# Editing a nanobody against an Erwinia lipoprotein

A phenylalanine on a loop of the target lies against three aromatic side chains of the starting nanobody. The target is a putative T6SS immunity periplasmic lipoprotein from Erwinia, and the binder is a VHH of 124 residues.

Target sequence: MKKSLFLFMVMMLLSGCGLQDYPVFRYQGEVFVPDDNLVCIKSASNDMLTFYTISSTEDDHKTDLAVGRDIKKQYPDTCIRLVLTPGVEYTMLYILNGVKYRVVFDSNGTINRSP

Starting binder sequence: QVQLQESGGGLVQAGESLRLSCAASGGTSSIDWMGWFRQAPGKEREFVASIFWDDGATYAMDFVKGRFTISRDNSKNTLYLQMNSLKPEDTAVYYCAAVTASSTSTRLTYKRYWGQGTQVTVSS

In silico complex, binder last:
């Protein structure tokens, strides 16, 4: 029982999920919103966009509103069509040249840097 | 406080070209990007193309497919749209927009300014 409880605690500590304490997408992303139906990732011309997801506060980020997995996009082909609802906060996670970015924005293109 | 004045619109036949100009004046030092939008009768305004003022990066919608070229002259604070191979579907009021950026420690926000528009009519 004591050895079993120790292993359980050790496994909880190993799964502790210190992984949840580290931001997976730690770098501040940069987007612009030319219209309320389009969001574009700003990048250097040699950077390769390979992944993105967009979710929102409307459902507490439970579903992806837009997804690109295993893609190969470069400037200027980094715009994503999505109708943006006023008053809603959107989070995009994306991988650009292997670097994991996060950006929080709204339908006016306002960037919230306090995630 | 940014003021925008478009010019260069007019009536042309399909296949012809036009060059739109947009002169920016007033608080232009904080411009982040400028761009072109268009609104056809009975339709919503749609984004056409943009150019960033610092590095000249451009973004354009697929429907112009290399027919339209956005450019700028930083010394004159002037935006251009070269429109080639015009089609009747390009008929719209074309609006210039300028977007200024302001930044705090927690937010990057934008203010958008619009010109009055210039009519482009393409007859078949």
């Amino acid at each position: 029982m004591k050895k079993s409880l120790f292993l359980f605690m050790v496994m909880m500590l190993l799964s502790g999920c210190g992984l949840q304490d580290y931001p997976v997408f730690r770098y501040q992303g940069e987007v612009f919103v030319p219209d309320d139906n389009l969001v574009c990732i700003k990048s250097a011309s040699n950077d390769m966009l390979t992944f993105y997801t967009i979710s929102s506060t409307e459902d507490d980020h439970k579903t992806d509103l837009a997804v690109g997995r295993d893609i190969k996009k470069q400037y200027p082909d980094t715009c994503i069509r999505l109708v943006l609802t006023p008053g809603v906060e959107y989070t995009m996670l994306y991988i650009l040249n292997g670097v994991k970015y996060r950006v929080v924005f709204d339908s006016n293109g306002t960037i919230n840097r306090s995630p | 406080q940014v003021q925008l004045q478009e010019s260069g619109g007019g009536l042309v036949q399909a296949g012809e070209s036009l060059r739109l100009s947009c002169a920016a004046s007033g608080g232009t030092s904080s411009i982040d990007w400028m761009g072109w939008f268009r609104q056809a009768p009975g339709k919503e305004r749609e984004f056409v193309a943009s150019i960033f003022w610092d590095d000249g990066a451009t973004y354009a919608m697929d429907f112009v497919k290399g027919r339209f070229t956005i450019s700028r002259d930083n010394s004159k604070n002037t935006l251009y749209l070269q429109m080639n191979s015009l089609k009747p579907e390009d008929t719209a009021v074309y609006y210039c927009a300028a977007v200024t950026a302001s930044s705090t420690s927690t937010r990057l926000t934008y203010k958008r300014y619009w010109g009055q528009g210039t009519q482009v009519t393409v007859s078949s």

All structures here are computer models, and all effects on binding are predicted from them rather than measured. Numbering is sequential along each chain and follows no antibody scheme.

At the start, the binder's Trp33, Phe52 and Tyr59 surround that phenylalanine, target Phe32, while framework residues Phe37 and Phe47 meet target Pro34. CDR2 reaches target Tyr75, and CDR3 pairs its backbone with target Ile111 and Arg113. Each variant is built on the running best, initially this design, and compared with it.

## A57G

Binder Ala57, in CDR2, rests against target Tyr75. When A57G is modeled, the complex is destabilized, so alanine stays. Gly57 makes no lasting contact, and binder Thr109 also loses its packing against target Thr110. Removing the methyl group probably costs a small hydrophobic contact and loosens the backbone.

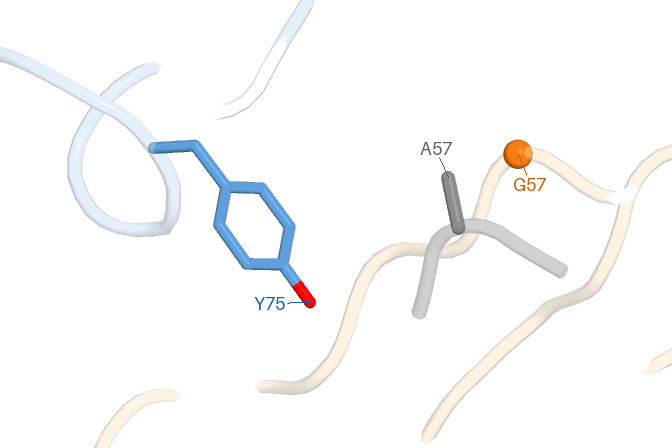
A57G beside target Tyr75, with the old side chain gray, the new one orange and target residues blue. These views use one predicted model apiece and draw its polar contacts as dashes; some don't hold up in repeat predictions, and the text doesn't count them.

## S50G+A57G+S105N+Y110D

In CDR2, Ser50 grazes target Phe32 and Ala57 meets target Tyr75. In CDR3, Ser105 brushes target Arg113 and Tyr110 covers target Gly109. Put simply, these four edits are predicted to make the binder stick far less tightly, and they are dropped. The variant cannot be placed reliably on the target. A57G is unfavorable alone and may contribute, but the other edits cannot be judged separately.

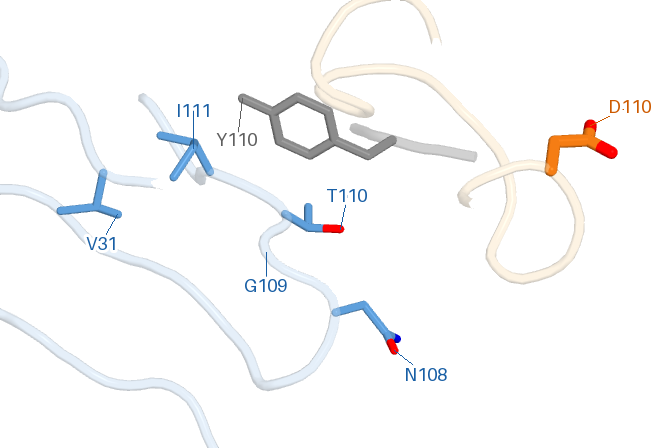
Y110D, overlaid on the earlier pose, with target Val31 and Asn108 to Ile111.

## T106L+T109S

In CDR3, Thr106 forms a backbone hydrogen bond with target Arg113, and Thr109 lies against target Thr110. On prediction, T106L+T109S may well bind about as tightly as the running best, which stays in place. Leu106 keeps the hydrogen bond, while Ser109 only skims target Thr110. A bond between backbones needs no particular side chain, which may explain the tolerance at 106.

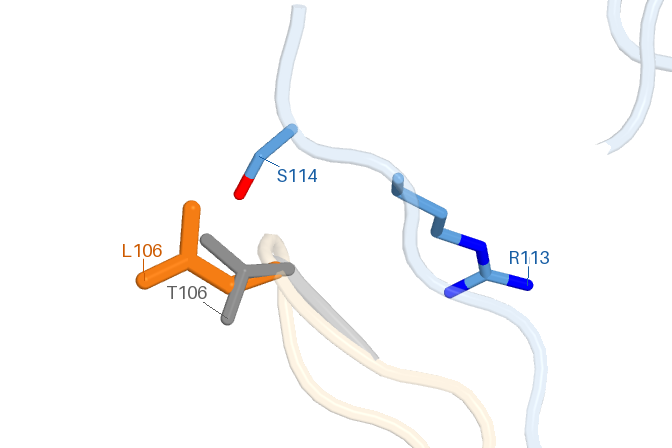
T106L with target Arg113 and Ser114.

## F52L+L108I+T109E+Y110P

Binder Phe52 contacts target Phe32 and Lys42. Binder Leu108 pairs its backbone with target Ile111 and leans on Ile111 and Arg113, while its neighbors Thr109 and Tyr110 meet target Thr110 and Gly109. If the binder takes all four edits, it is expected to bind far less strongly, so none is kept. No dependable binding arrangement emerges. Proline might distort the paired stretch of CDR3, though nothing isolates its effect.

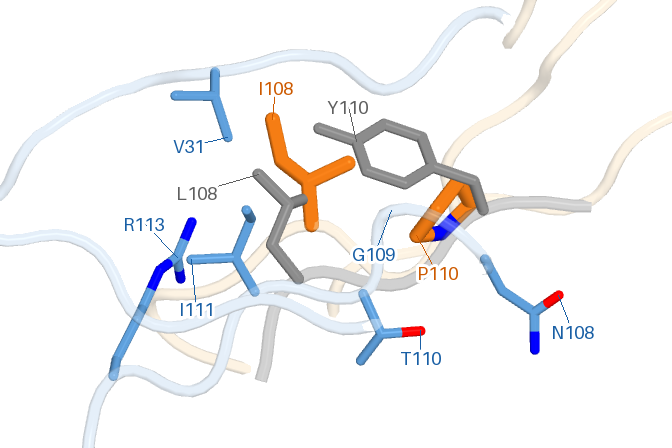
L108I and Y110P, overlaid on the earlier pose, with target Val31, Asn108 to Ile111, and Arg113.

## F52P+Y59K

Both edits remove CDR2 aromatics: Phe52 touches target Phe32 and Lys42, and Tyr59 touches target Phe32, Tyr75 and Pro76. Variant F52P+Y59K, assessed against the target, shows a large predicted loss in affinity and is discarded. Its position on the target is uncertain. Taking two rings away from target Phe32 plausibly leaves that residue poorly covered.

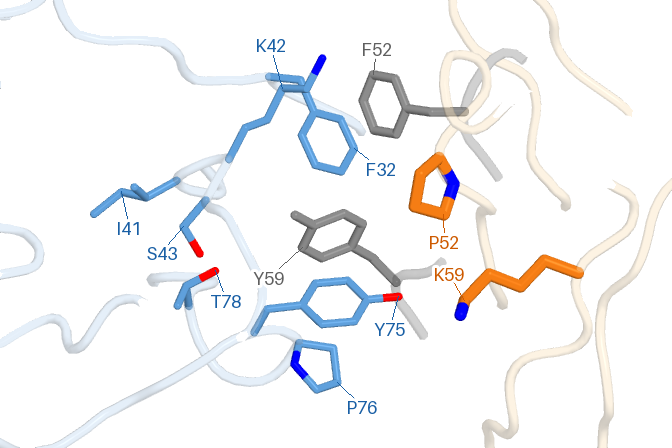
F52P and Y59K, overlaid on the earlier pose, with target residues including Phe32, Lys42, Tyr75 and Pro76.

## S103L

Ser103, in CDR3, hydrogen bonds to target Arg113. When S103L is modeled, the complex is greatly destabilized, and serine is retained. The new contacts cannot be read with confidence, but the edit stands alone. The likely cause is the lost hydroxyl, the added bulk beside the arginine, or both.

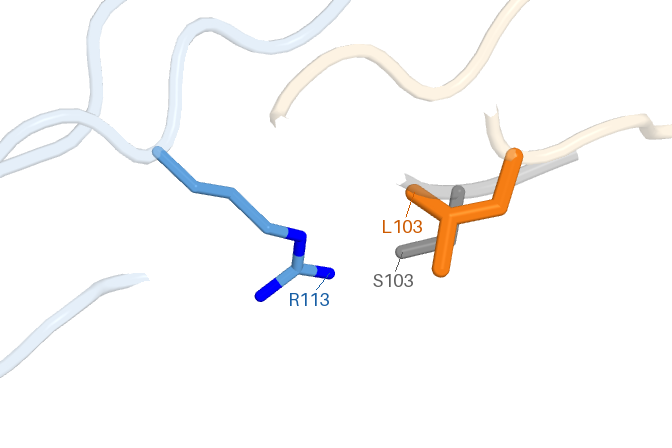
S103L with target Arg113.

## L108I

Binder Leu108 sits against target Ile111 and Arg113 and bonds to the Ile111 backbone. Put simply, L108I is predicted to leave the binder sticking about as before, and it is not adopted. Ile108 keeps those contacts, as suits a side chain of equal size and similar chemistry. A salt bridge appears between binder Lys65 and target Asp77 without evident benefit.

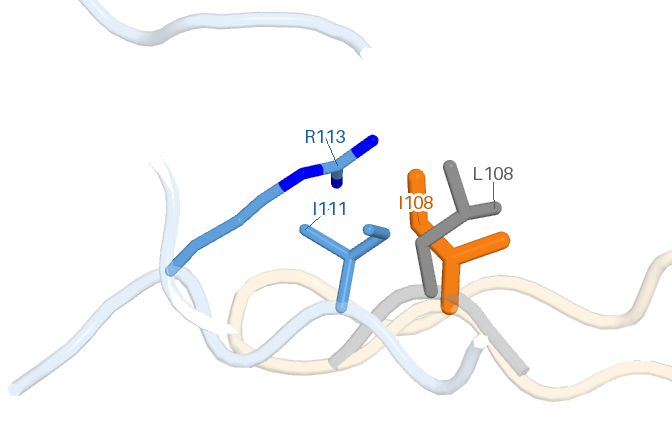
L108I with target Ile111 and Arg113.

## R107H

Arg107, in CDR3, makes only glancing contact with the target strand at Thr110, Ile111 and Asn112. Taken alone, R107H is predicted to bind more tightly than the running best, and it takes over that role. His107 settles against target Thr110 and Asn112. In this setting, a compact ring seems to fit the strand better than a long, flexible side chain.

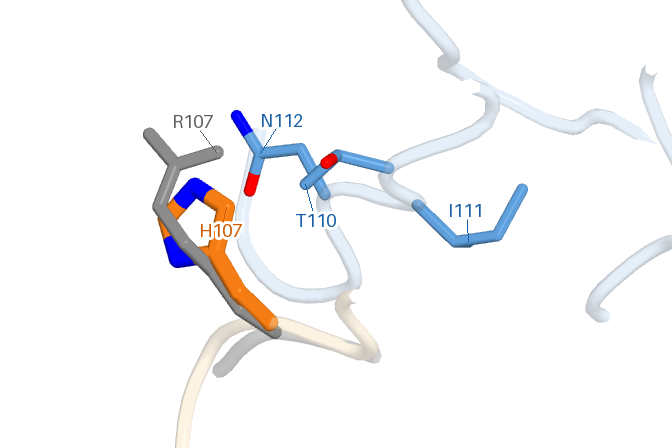
R107H with target Thr110, Ile111 and Asn112.

## F52M

Binder Phe52 lies against target Phe32 and Lys42. If the running best is edited by F52M, it is expected to bind far less strongly, so the edit is set aside.

Met52 reaches the same partners, and binder Asp32 gains a salt bridge to target Lys42. However, binder Tyr59 leaves target Phe32 and Tyr75 for Cys79, and binder Thr58 loses its backbone hydrogen bond to target Tyr75. The cost may lie in this rearrangement of CDR2.

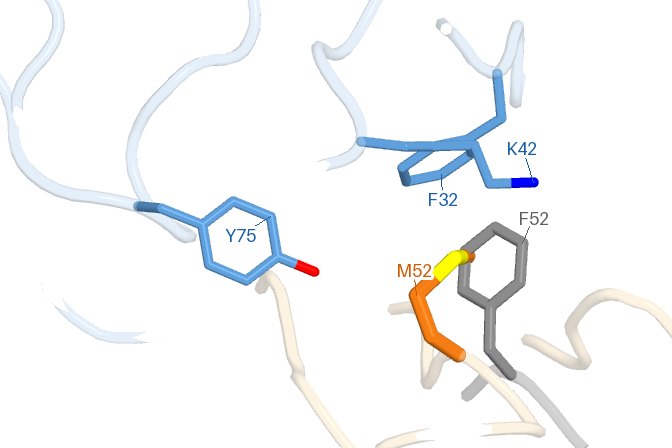
F52M with target Phe32, Lys42 and Tyr75.

## A57G in the His107 background

Binder Ala57 still rests on target Tyr75. Variant A57G, assessed in this background, shows a large predicted loss in affinity and is rejected. Gly57 again has no stable partner. Binder Ser50 now meets target Phe32 and binder Tyr59 bonds to the backbone of target Ile41, but these apparently cannot replace the alanine's packing or stiffness.

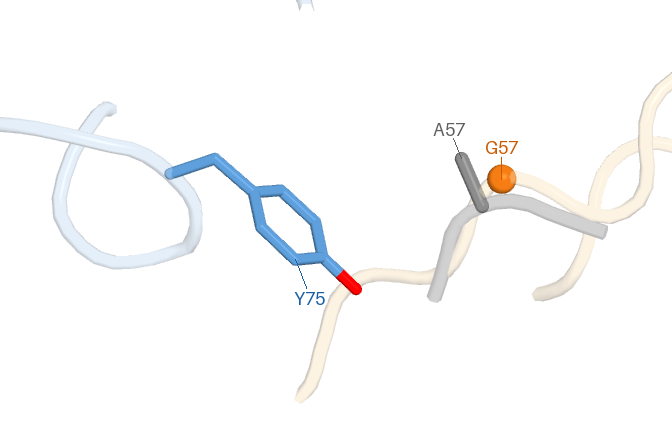
A57G with target Tyr75.

## F52R+T109D

These edits put charges where binder Phe52 meets target Phe32 and Lys42, and where binder Thr109 meets target Thr110. When F52R+T109D is modeled, the complex is greatly destabilized, and neither edit is kept. No trustworthy placement results. Arginine beside target Lys42 could be repelled, although Asp109 may share the blame.

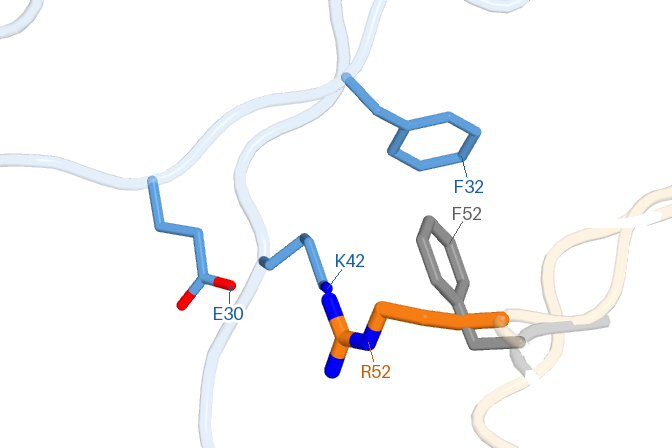
F52R, overlaid on the earlier pose, with target Glu30, Phe32 and Lys42.

## S50V

Binder Ser50 only just reaches target Phe32. Put simply, S50V is predicted to make this binder stick far less tightly, and the running best is unchanged.

Binder Val50 and Phe47 now press on target Phe32, but binder Trp33 loses it. Binder Ala57 also parts from target Tyr75, and binder Thr104 loses a backbone hydrogen bond to target Arg113. With its present neighbors, valine may crowd the space around the target's ring.

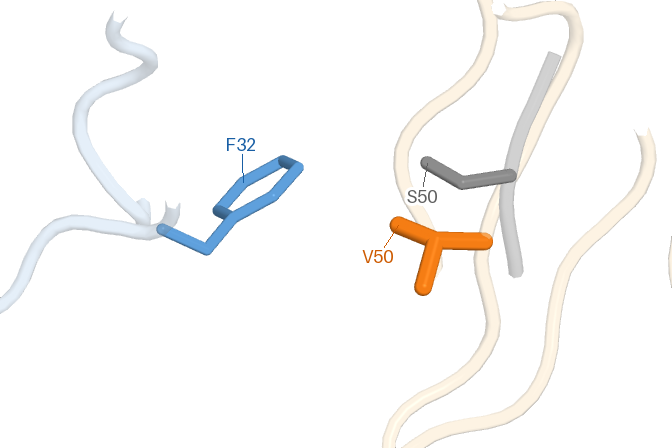
S50V with target Phe32.

## D32S+S50V+F52M+L108R

Binder Asp32, in CDR1, has no steady partner. In CDR2, Ser50 grazes target Phe32 and Phe52 contacts target Phe32 and Lys42, while Leu108 in CDR3 packs and pairs with target Ile111. Taken together, these edits are predicted to give tighter binding than the running best, and all four are carried forward.

Val50 and Met52 both contact target Phe32. Met52 also meets target Lys42, which gains salt bridges from binder Asp54 and Asp55. Arg108 keeps the backbone pairing and lies against target Arg113 despite their like charges, while Ser32 has no steady contact. As with F52M alone, binder Thr58 and Tyr59 let go of target Tyr75, and Tyr59 leaves target Phe32.

S50V and F52M each fare badly alone, so context matters. Flexible methionine may make room for valine, but the gain cannot be assigned to that pair, because two other edits accompany it.

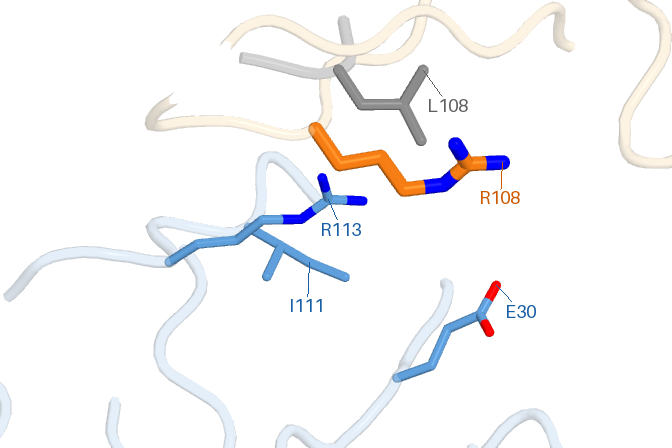
L108R with target Glu30, Ile111 and Arg113.

## T104Y+R108W

Binder Thr104 brushes target Arg113, and binder Arg108 lies against it while pairing with target Ile111. If the binder is edited by T104Y+R108W, it is expected to bind less strongly, so both edits are dropped.

Trp108 keeps the pairing and spreads over target Gln28, Glu30, Ile111 and Arg113. Tyr104 finds no lasting partner, and binder Thr109 loses target Thr110. The bulky rings may shift CDR3, but the contacts do not clearly explain the loss.

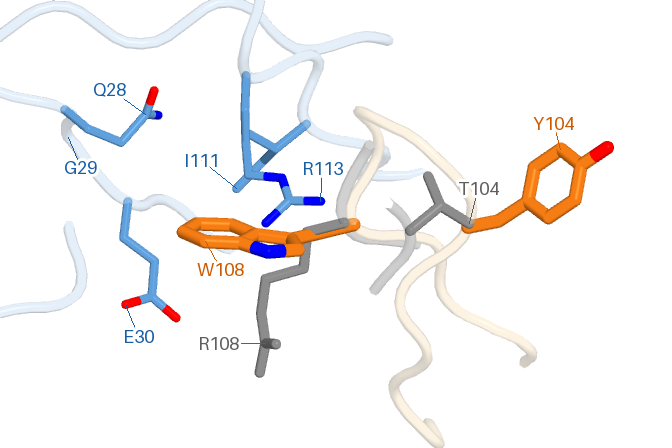
T104Y and R108W with target Gln28 to Glu30, Ile111 and Arg113.

## T58W+T104S+T106I+R108Q

Binder Thr58 and Thr104 lightly touch target Pro76 and Arg113, respectively. Binder Thr106 pairs with target Arg113 and meets Ser114, and binder Arg108 pairs with target Ile111 beside Arg113. This variant, assessed against the target, shows a large predicted loss in affinity and is discarded.

Most contacts survive, and Gln108 even replaces the like-charge contact with a hydrogen bond to target Arg113. Binder Asp55 loses its hydrogen bond to target Tyr75, but that hardly accounts for so large a drop.

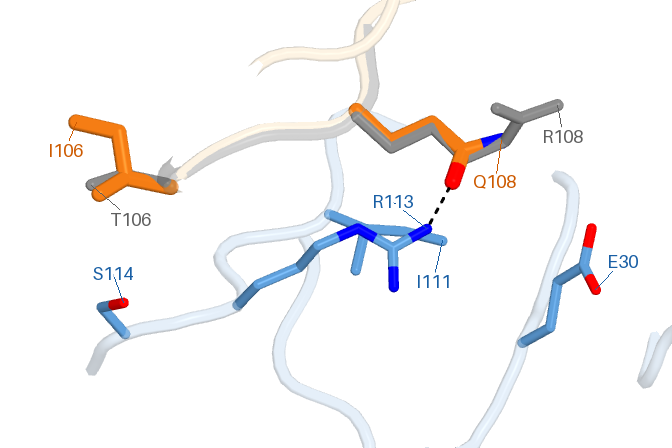
T106I and R108Q with target Glu30, Ile111, Arg113 and Ser114.

## H107R+Y110D

Binder His107 rests on target Thr110 and Asn112, and binder Tyr110 covers target Gly109. When H107R+Y110D is modeled, the complex is stabilized, and this variant becomes the running best.

The restored Arg107 makes a backbone hydrogen bond to target Arg113. Asp110 only skims target Asn108 to Thr110, and binder Thr109 loses its packing. The notable change is at the binder's unedited Arg108, which gains a salt bridge to target Glu30 and hydrogen bonds to the backbone of target Val31 and Gly109. Removing the tyrosine ring may give it access to these partners, though neither edit is tested alone here.

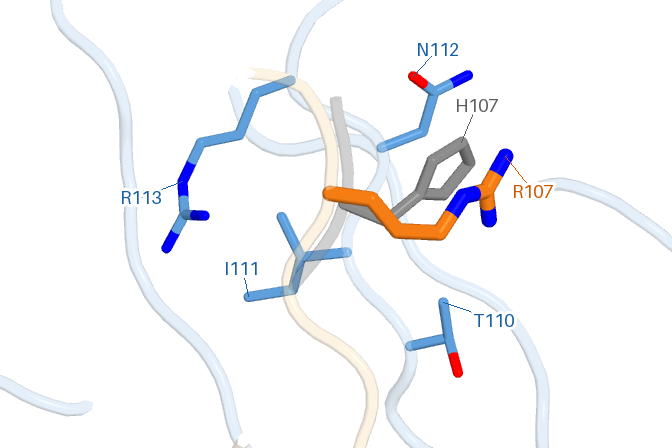
H107R with target Thr110 to Arg113.

## D55K+Y59D

Binder Asp55 forms a salt bridge with target Lys42 and a hydrogen bond with target Tyr75, while binder Tyr59 now lies on target Asp77 and Cys79. Put simply, D55K+Y59D is predicted to make the binder stick far less tightly, and it is rejected.

Lys55 has no steady contact, and Asp59 merely grazes target Ser45. Binder Ala57 leaves target Tyr75 and Pro76, and binder Phe47 loses its backbone bond to target Asp35. Repulsion is a plausible cause, since the edits put a positive charge near target Lys42 and a negative one near target Asp77.

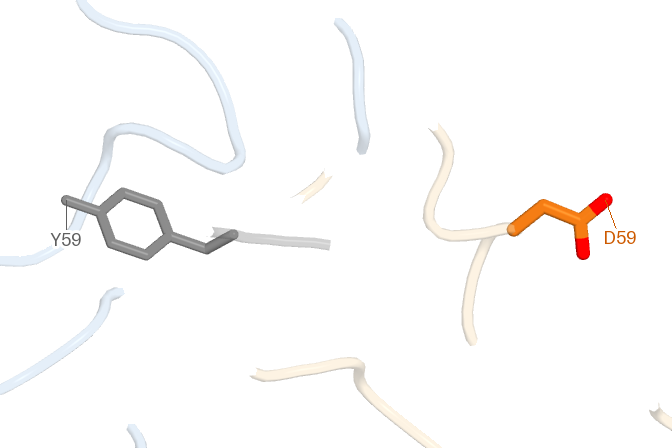
Y59D, with the old binder overlaid on the new pose and no target residue near enough to draw.

## T104Q+R107L

Binder Thr104 and Arg107 each make a backbone hydrogen bond to target Arg113. On prediction, T104Q+R107L may well bind about as tightly as the running best, which is retained. Gln104 has no lasting contact and Leu107 lies against target Asn112. Binder Thr106 gains packing with target Arg113 and a hydrogen bond to target Ser114, so gains and losses may roughly cancel.

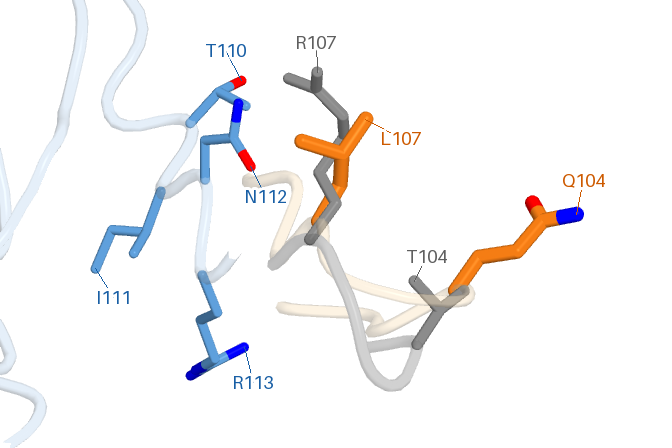
T104Q and R107L with target Thr110 to Arg113.

## The resulting design

The overall best is the design produced by H107R+Y110D. With position 107 back to arginine, it differs from the start by D32S+S50V+F52M+L108R+Y110D. Its interface is modeled with confidence, and its predicted binding is far better than that of the starting design.

Final binder sequence: QVQLQESGGGLVQAGESLRLSCAASGGTSSISWMGWFRQAPGKEREFVAVIMWDDGATYAMDFVKGRFTISRDNSKNTLYLQMNSLKPEDTAVYYCAAVTASSTSTRRTDKRYWGQGTQVTVSS

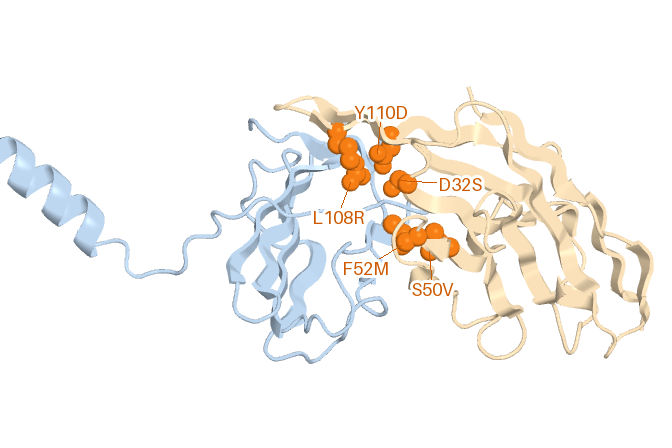
The whole final complex, with the target pale blue, the binder pale orange and side chains that differ from the start as orange spheres.

## What this target wants from a binder

The predictions favor a hydrophobic cover over target Phe32 and Pro34, supplied by binder Trp33, Phe37, Phe47, Val50 and Met52. Positions 50 and 52 are best chosen in context, since valine and methionine are favored only within a combined set of edits. Nearby, binder Arg45 forms a salt bridge with target Asp35, and binder Arg112 bonds to the backbone of target Val33 and Pro34.

In CDR2, the models favor acidic residues at 54 and 55 facing target Lys42, alanine at 57 against target Tyr75 and Pro76, and tyrosine at 59. In CDR3, they favor backbone pairing from 106 and 108 to target Arg113 and Ile111, serine at 103, and an arginine at 108 that can reach target Glu30, accompanied by aspartate at 110. Binder positions 104, 106, 107 and 109 tolerate some variation.

The clearest binder edits to avoid are glycine at 57 and leucine at 103. Combined variants also argue, less directly, against proline at 52 or 110, positive charge near target Lys42, aspartate at 59, and large aromatics at 104 and 108 together.